# Fitting a helical minibinder to a charged, aromatic patch on a nuclease

How do you grip a surface where greasy side chains sit among charged ones? Burying the former is favorable, but burying a charge without a partner is costly. This site on a Siphonobacter nuclease poses that problem to a 67-residue helical minibinder. Every structure and outcome here comes from a prediction, with no binding measured.

Target sequence: MAARLASNLLIENLKQEVNGLLYTSESDAPFEVNALPEWQEETPPEAEALRTLLGLEADVPVKIQKIESFFRPLLKTYDWFGEEENQTVERYQQLKSFVATQLTKPQVYRVGEVEIDIYIVGQSVDGPWVSLKTKATETE

Starting binder: SEEEIERIKEKIYEKIQEYFEEYSDSEEAIKAIRKLLWYVALRYDNEDIEKEAKKIAEEFLKKVESQ

A model of the two together, with the target as the first chain:
């Protein structure tokens, strides 16, 4: 098992893991990696705490998702896949493994409707929390 | 529900038409269609919707090939 990285190196390596990776919805969006220094608890933020961290209005929906549910559909392959899609699944396999080995207590948040911000939040081995953010467009 | 599925099929059909109108290169249209199919799979997580989306895409691709 690879050694777990302290938060500053973790963030830089996570940026490399997602560099050029796009999350596909009705739009394509890259991933952004940030520290969450304002969160200093031992558990992932609840929805209300996340609203405060992000400066969101009280009525903005926040839906919590398990990390396994986030990755599971991204790792499926289909007979209509081309080379780009197969490579993207390989990138998601690498990202899932990196998150599983380097972060604890991972949790996914879907923020908003139609224009959805997706956050993956987890704790580094030395205590600080980090976030991985992407976006989805999902009209009705 | 059958009503929801029909709405989704209409959205897929319209989007594929837009791709063929928007892209002059069939390779770029095919790439866009693959992205749409993957989004449909991710968004709905439903084998029936996936199969219908694929059928619509194949019908358009066959029309292009027959031209």
């Amino acid at each position: 098992m690879a050694a777990r990285l302290a938060s500053n190196l973790l963030i830089e390596n996570l940026k490399q893991e997602v560099n050029g990776l796009l999350y596909t919805s009705e739009s394509d969006a890259p991933f952004e990696v940030n520290a969450l220094p304002e969160w200093q608890e031992e558990t992932p933020p609840e929805a209300e705490a996340l609203r405060t961290l992000l400066g969101l209005e009280a009525d903005v929906p926040v839906k919590i998702q398990k990390i396994e549910s986030f990755f599971r559909p991204l790792l499926k392959t289909y007979d209509w896949f081309g080379e780009e899609e197969n490579q993207t699944v390989e990138r998601y396999q690498q990202l899932k493994s990196f998150v599983a080995t380097q972060l604890t207590k991972p949790q996914v948040y879907r923020v908003g409707e139609v224009e959805i911000d997706i956050y993956i939040v987890g704790q580094s081995v030395d205590g600080p929390w980090v976030s991985l953010k992407t976006k989805a467009t999902e009209t009705e | 529900s059958e009503e929801e599925i029909e709405r989704i099929k209409e959205k897929i059909y319209e989007k594929i038409q837009e791709y063929f109108e928007e892209y002059s290169d069939s390779e770029e249209a095919i790439k866009a269609i693959r992205k749409l199919l993957w989004y449909v799979a991710l968004r709905y997580d439903n084998e029936d919707i996936e199969k219908e989306a694929k059928k619509i895409a194949e019908e358009f691709l066959k029309k292009v090939e027959s031209q």

All substitutions are in the binder. Each variant is made from the running best, initially the starting design, and is carried forward only if it comes out ahead.

## 1. Lys35Met + Leu42Phe

On helix 2, Lys35 forms a salt bridge with target Asp28, and Leu42 packs against target Pro73 and Leu74. The prediction flags a possible large affinity loss. No reliable pose emerges, so a lost charge pair and an oversized ring both remain suspects.

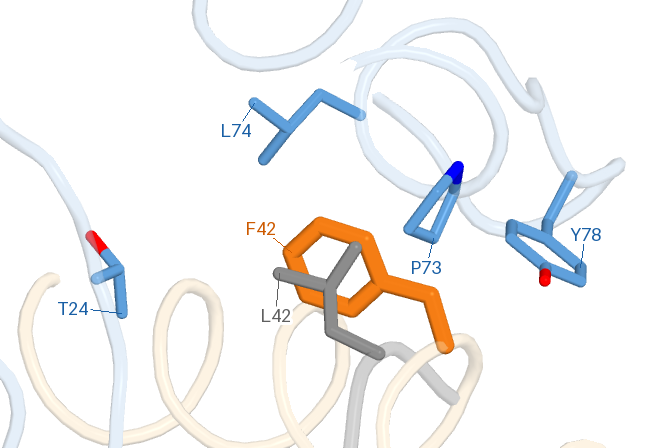
Leu42Phe near target Pro73 and Leu74, with the old side chain gray, the new one orange and target residues blue. Here and below, any dashes link polar atoms that lie close in one sampled model; some don't hold up in repeat predictions, and the text doesn't count them.

## 2. Lys31Met + Asp45Glu + Glu50Asp

Lys31 grazes target Glu84, the loop residue Asp45 has no lasting contact, and Glu50 on helix 3 brushes target Tyr78. Against the running best, predicted binding is far weaker. The binder cannot be placed with confidence, which such faint original contacts do not explain.

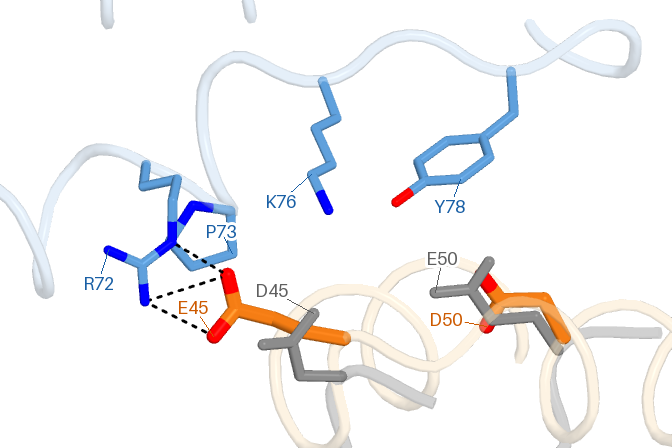
Asp45Glu and Glu50Asp with target Arg72, Pro73, Lys76 and Tyr78.

## 3. Arg34Tyr + Glu50Lys

Arg34 hydrogen-bonds to the backbone of target Trp80 and lies against Trp80, Gly82 and Glu85, while Glu50 skims target Tyr78. Computed affinity comes out far behind. Tyr34 keeps only the Trp80 packing, and Lys50 sits near target Lys76. The missing hydrogen bond and the repulsion may both contribute.

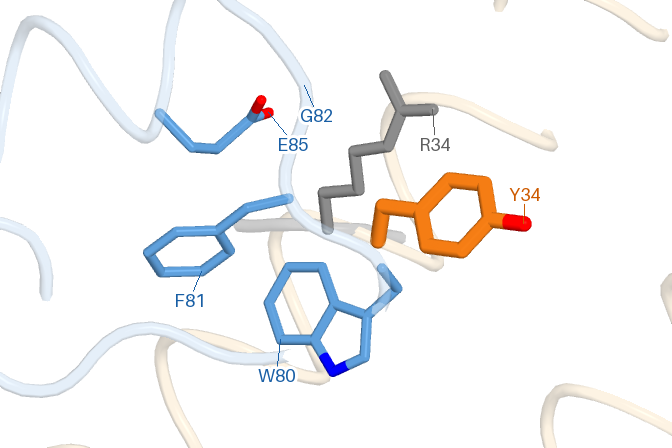
Arg34Tyr with target Trp80, Phe81, Gly82 and Glu85.

## 4. Arg34Asp + Leu37Lys

Arg34 and Leu37 both rest on target Trp80. Carrying these substitutions, the binder is predicted to be much weaker. There is no trustworthy pose, but an acid near target Glu85 and a charge replacing hydrophobic packing are plausible liabilities.

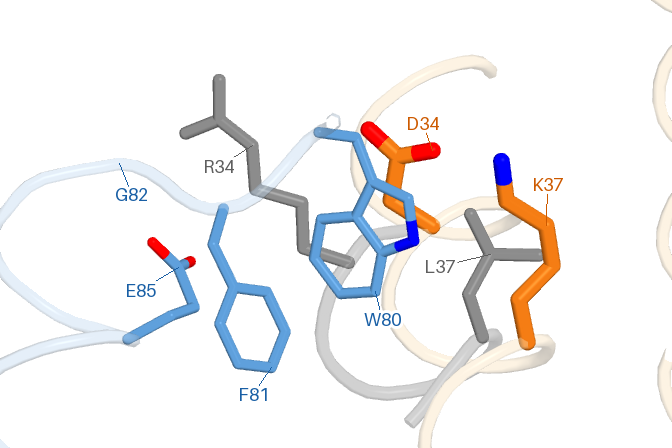
Arg34Asp and Leu37Lys with target Trp80 and Glu85.

## 5. Tyr39Ala

Tyr39, on helix 2, packs against target Ser25 and Glu26 and hydrogen-bonds to the latter. The variant is predicted to bind better and becomes the running best.

Ala39 touches only Ser25. Binder Arg43 trades its salt bridge with target Glu140 for one with Glu26 and gains a hydrogen bond to the Thr139 backbone, while binder Leu42 reaches target Thr24. The bulky ring may have been blocking better contacts for its neighbors.

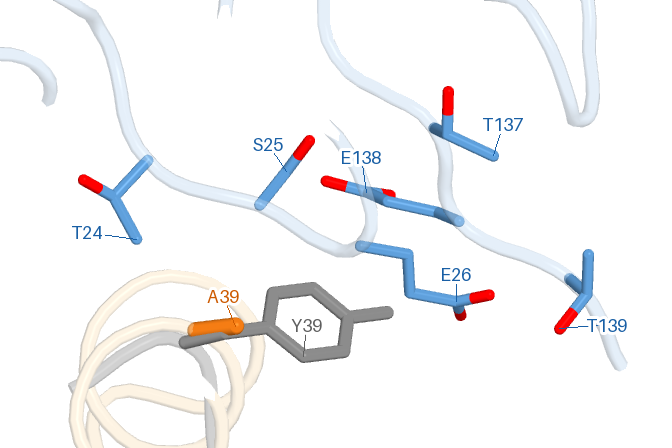
Tyr39Ala with target Thr24, Ser25, Glu26 and Thr139.

## 6. Lys11Ile + Lys35Gln + Leu42Pro

Lys11, on helix 1, pairs with target Glu26, hydrogen-bonds to Thr139 and touches Glu140. Lys35 pairs with target Asp28, and Leu42 packs on target Thr24, Pro73 and Leu74. The takeaway is that predicted binding deteriorates sharply. No credible pose remains, perhaps because both charge pairs vanish and proline disrupts helix 2.

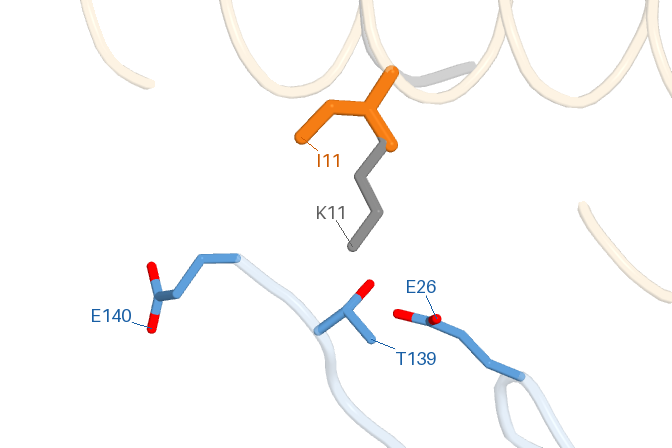
Lys11Ile, overlaid on the earlier design's pose, with target Glu26, Thr139 and Glu140.

## 7. Ala39Val + Arg43Phe + Asp45Glu

Ala39 touches target Ser25, and Arg43 bridges target Glu26 and Glu138. Asp45 now pairs with target Arg72 and Lys76 and rests on Pro73. This set is flagged for a predicted affinity loss.

Val39 adds contact with Glu26, Phe43 packs along target Glu138 to Glu140 without salt bridges, and Glu45 finds no stable partner. The extra packing apparently cannot replace the lost polar contacts.

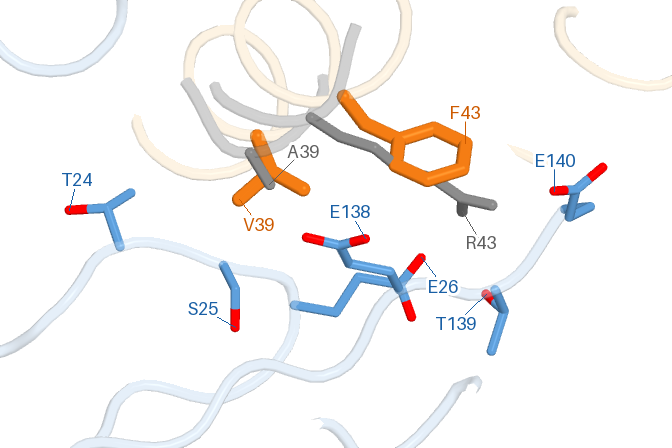
Arg43Phe and Ala39Val with target Ser25, Glu26, Glu138, Thr139 and Glu140.

## 8. Lys11Arg + Lys35Glu

Lys11 links target Glu26, Thr139 and Glu140, while Lys35 pairs with target Asp28. Versus the running best, modelled binding is weaker. Arg11 forms a salt bridge with Glu140 but lets go of Glu26 and Thr139, and Glu35 puts an acid beside Asp28. Either could account for the decline.

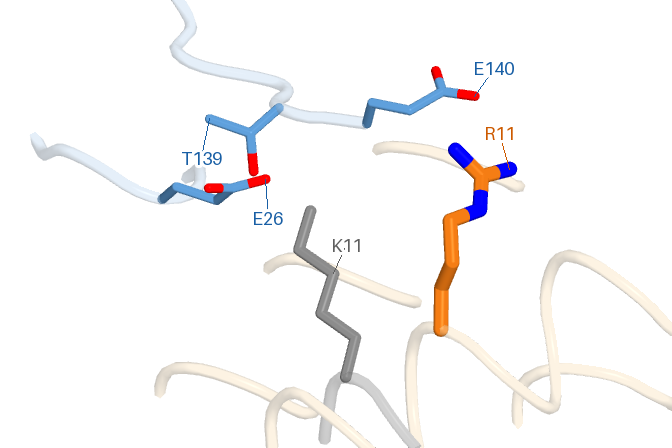
Lys11Arg with target Glu26, Thr139 and Glu140.

## 9. Lys11Gly + Arg43Pro

Lys11 and Arg43 both engage target Glu26 and Thr139, and Arg43 also pairs with Glu138. Expected affinity falls far behind the running best. The pose is too uncertain to read, but both substitutions remove a positive charge facing acids, and both tend to destabilize helices.

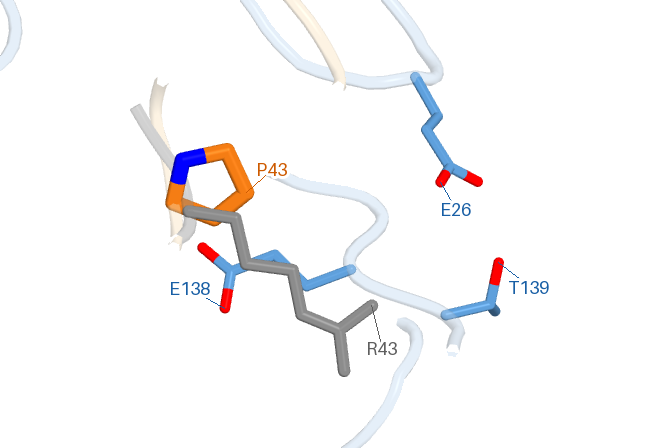
Arg43Pro with target Glu26, Glu138 and Thr139.

## 10. Ile12Leu + Lys35His

Ile12, on helix 1, makes no regular target contact, and Lys35 pairs with target Asp28. With this pair, the binder is predicted to be stronger, making it the running best.

Leu12 stays off the interface. His35 packs on target Thr24 and Asp28 and hydrogen-bonds to Asp28 and the Ser25 backbone, while binder Trp38 gains target Thr24 and Tyr92. A compact polar ring seems to suit this loop, although Leu12 could help indirectly.

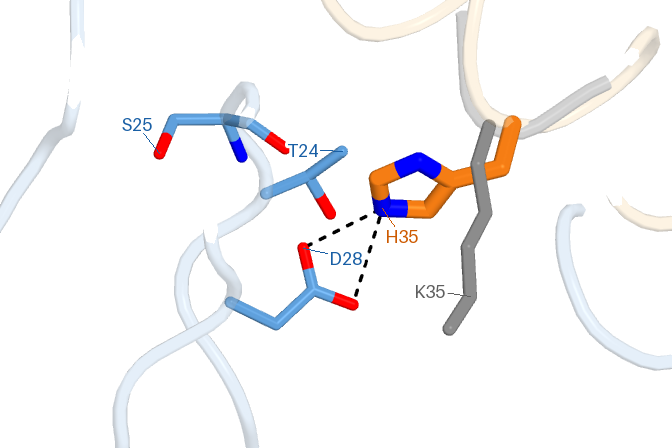
Lys35His with target Thr24, Ser25 and Asp28.

## 11. His35Arg + Glu50Leu

His35 holds target Thr24, Ser25 and Asp28. Glu50 now pairs with target Lys76 and hydrogen-bonds to Tyr78. The variant is computed to bind worse.

Arg35 makes only a salt bridge with Asp28, Leu50 merely packs on target Tyr78 and Trp80, and binder Trp38 loses its recent gains. Both positions give up hydrogen bonds, which may explain the result.

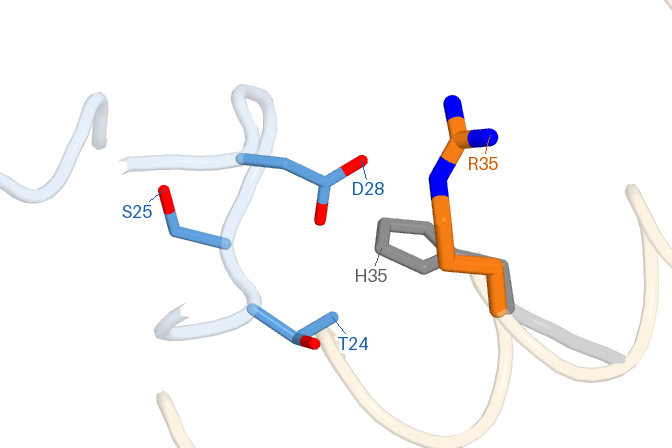
His35Arg with target Thr24, Ser25 and Asp28.

## 12. Leu42Ile + Glu50Arg

Leu42 sits against target Tyr23, Thr24 and Leu74, and Glu50 engages target Lys76 and Tyr78. Here, predicted binding deteriorates. Ile42 exchanges Tyr23 for target Pro73, Arg50 brings a like charge close to Lys76, and binder Arg34 loses its hydrogen bond to target Trp80. Repulsion is a plausible cause.

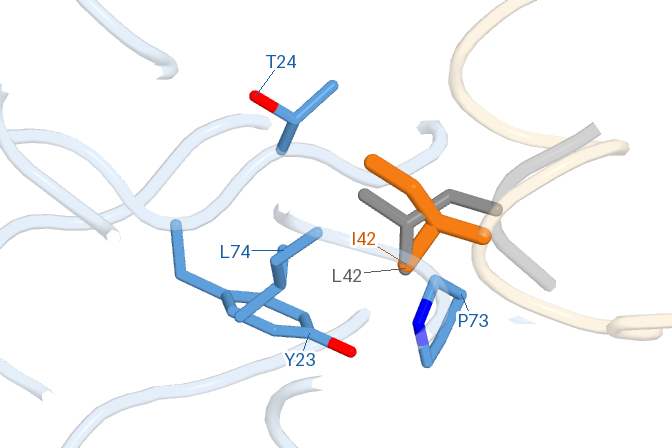
Leu42Ile with target Tyr23, Thr24, Pro73 and Leu74.

## 13. Leu42Ile + Lys54Asn

Leu42 again starts against target Tyr23, Thr24 and Leu74, while Lys54 on helix 3 pairs with target Asp79. The prediction flags a possible affinity gain, and both substitutions join the running best.

Ile42 packs as in the previous variant, which points to Arg50 as the trouble there. Asn54 hydrogen-bonds to target Trp80, binder Leu61 also reaches that residue, and binder Glu58 no longer crowds Asp79. Helix 3 may sit better, though neither substitution is tested alone.

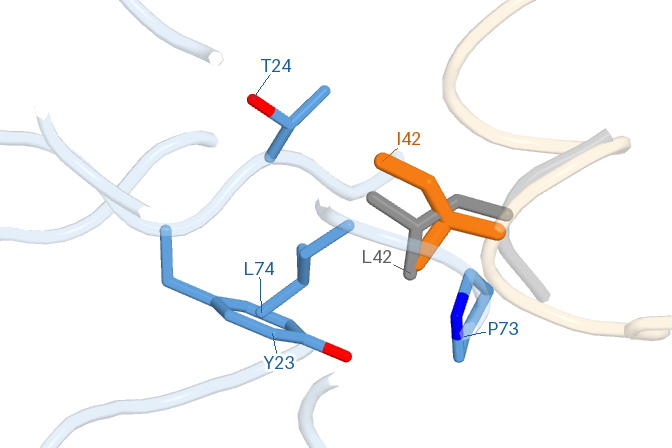
Leu42Ile among target Tyr23, Thr24, Pro73 and Leu74.

## 14. Trp38Arg + Arg43Gln + Ala53Val

Trp38, on helix 2, packs against target Thr24, Trp80, Phe81, Glu85, Thr88, Val89 and Tyr92. Arg43 bridges target Glu26 and Glu138, and Ala53 grazes target Trp80. Against the running best, predicted binding is about equivalent, so nothing is kept.

Arg38 loses Val89 and Tyr92 but retains much of the packing and hydrogen-bonds to Thr88. Gln43 loses the salt bridges yet still holds the target Thr139 backbone, and Val53 packs on Trp80. Gains and losses may cancel.

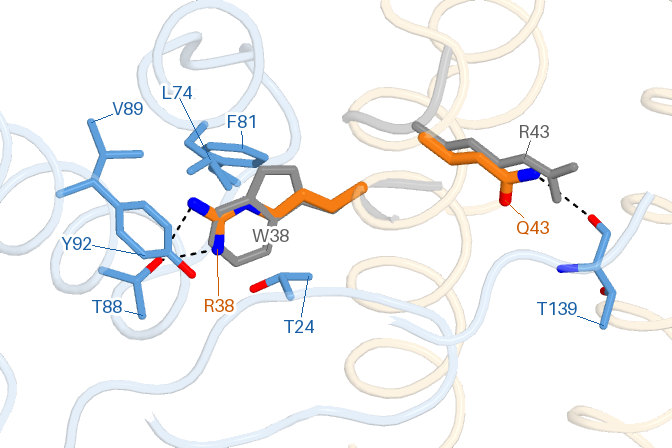
Trp38Arg and Arg43Gln with target Phe81, Thr88, Val89, Tyr92 and Thr139.

## 15. Ala29Leu + Lys31Arg + Glu58Arg

Ala29 and Lys31 on helix 2, and Glu58 on helix 3, all lack persistent target contacts. Computed affinity comes out ahead, giving a new running best. Leu29 remains away from the target, while Arg31 pairs with target Glu84 and Arg58 with target Asp79. These long, positive side chains probably help by reaching acids at the rim, though the credit cannot be divided.

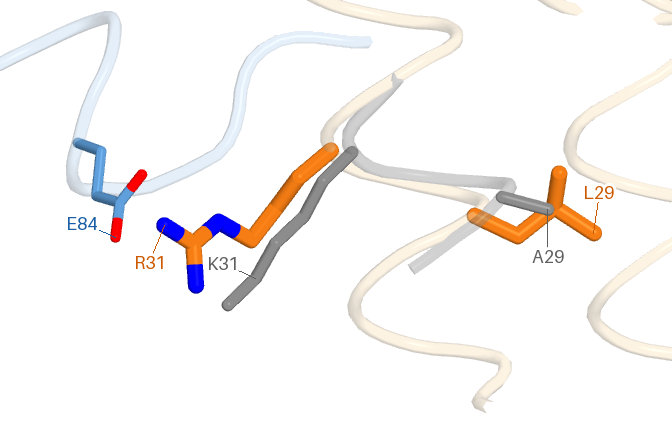
Lys31Arg and Ala29Leu with target Glu84.

## 16. Lys15Glu

Lys15, on helix 1, has no consistent target partner. Carrying Lys15Glu, the binder is expected to be about as strong, and the running best stands. Glu15 finds no partner either, which likely explains why the charge reversal matters little.

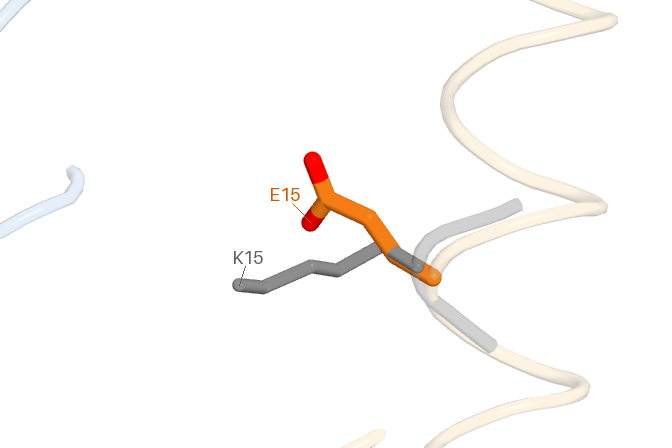
Lys15Glu, with no target residue near enough to draw.

## 17. Leu37Phe + Asp45Pro + Ala57Phe

Leu37 and Ala57 pack on target Trp80, and Asp45 pairs with target Arg72 and Lys76. The variant is predicted to bind worse. Both phenylalanines still touch Trp80, but Pro45 only skims target Pro73. The lost salt bridges are a likely cost, and the larger rings may add crowding.

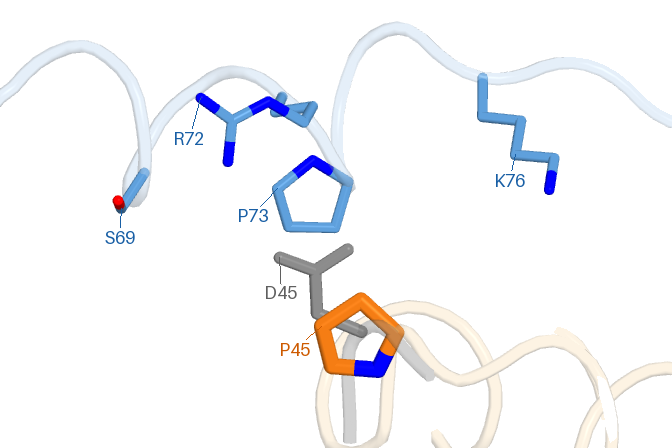
Asp45Pro with target Arg72, Pro73 and Lys76.

## What the target wants

The best design is variant 15, predicted to bind far better than the start, with a confidently modelled interface. It carries Ile12Leu + Ala29Leu + Lys31Arg + Lys35His + Tyr39Ala + Leu42Ile + Lys54Asn + Glu58Arg.

Final binder: SEEEIERIKEKLYEKIQEYFEEYSDSEELIRAIRHLLWAVAIRYDNEDIEKEANKIAREFLKKVESQ

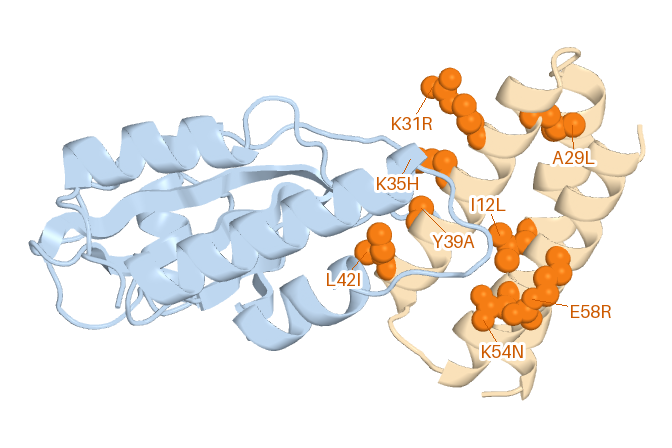
The final complex, with the target pale blue, the binder pale orange and side chains that differ from the start as orange spheres.

The predictions favor a core built around target Trp80, using binder Arg34, Leu37, Trp38, Asn54 and Ala57, with leucine or isoleucine at 42 against target Leu74. Beside the target's Thr24 to Asp28 loop, they favor histidine at binder position 35 and a small side chain at 39.

Around this core, they favor matched charges. Binder Lys11, Arg31, Arg43 and Arg58 face the target's acidic residues, while binder Asp45 and Glu50 meet its basic patch at Arg72 and Lys76. Every variant that changes position 11, 34, 45 or 50 fares worse, though always alongside other substitutions. Positions 38 and 43 show some tolerance for side chains that preserve packing and hydrogen bonding.

The features to avoid, by these predictions, are like charges near target Asp28 or Lys76, a bulky ring at binder position 39, proline within helix 2, and hydrophobic replacements for well-paired polar residues.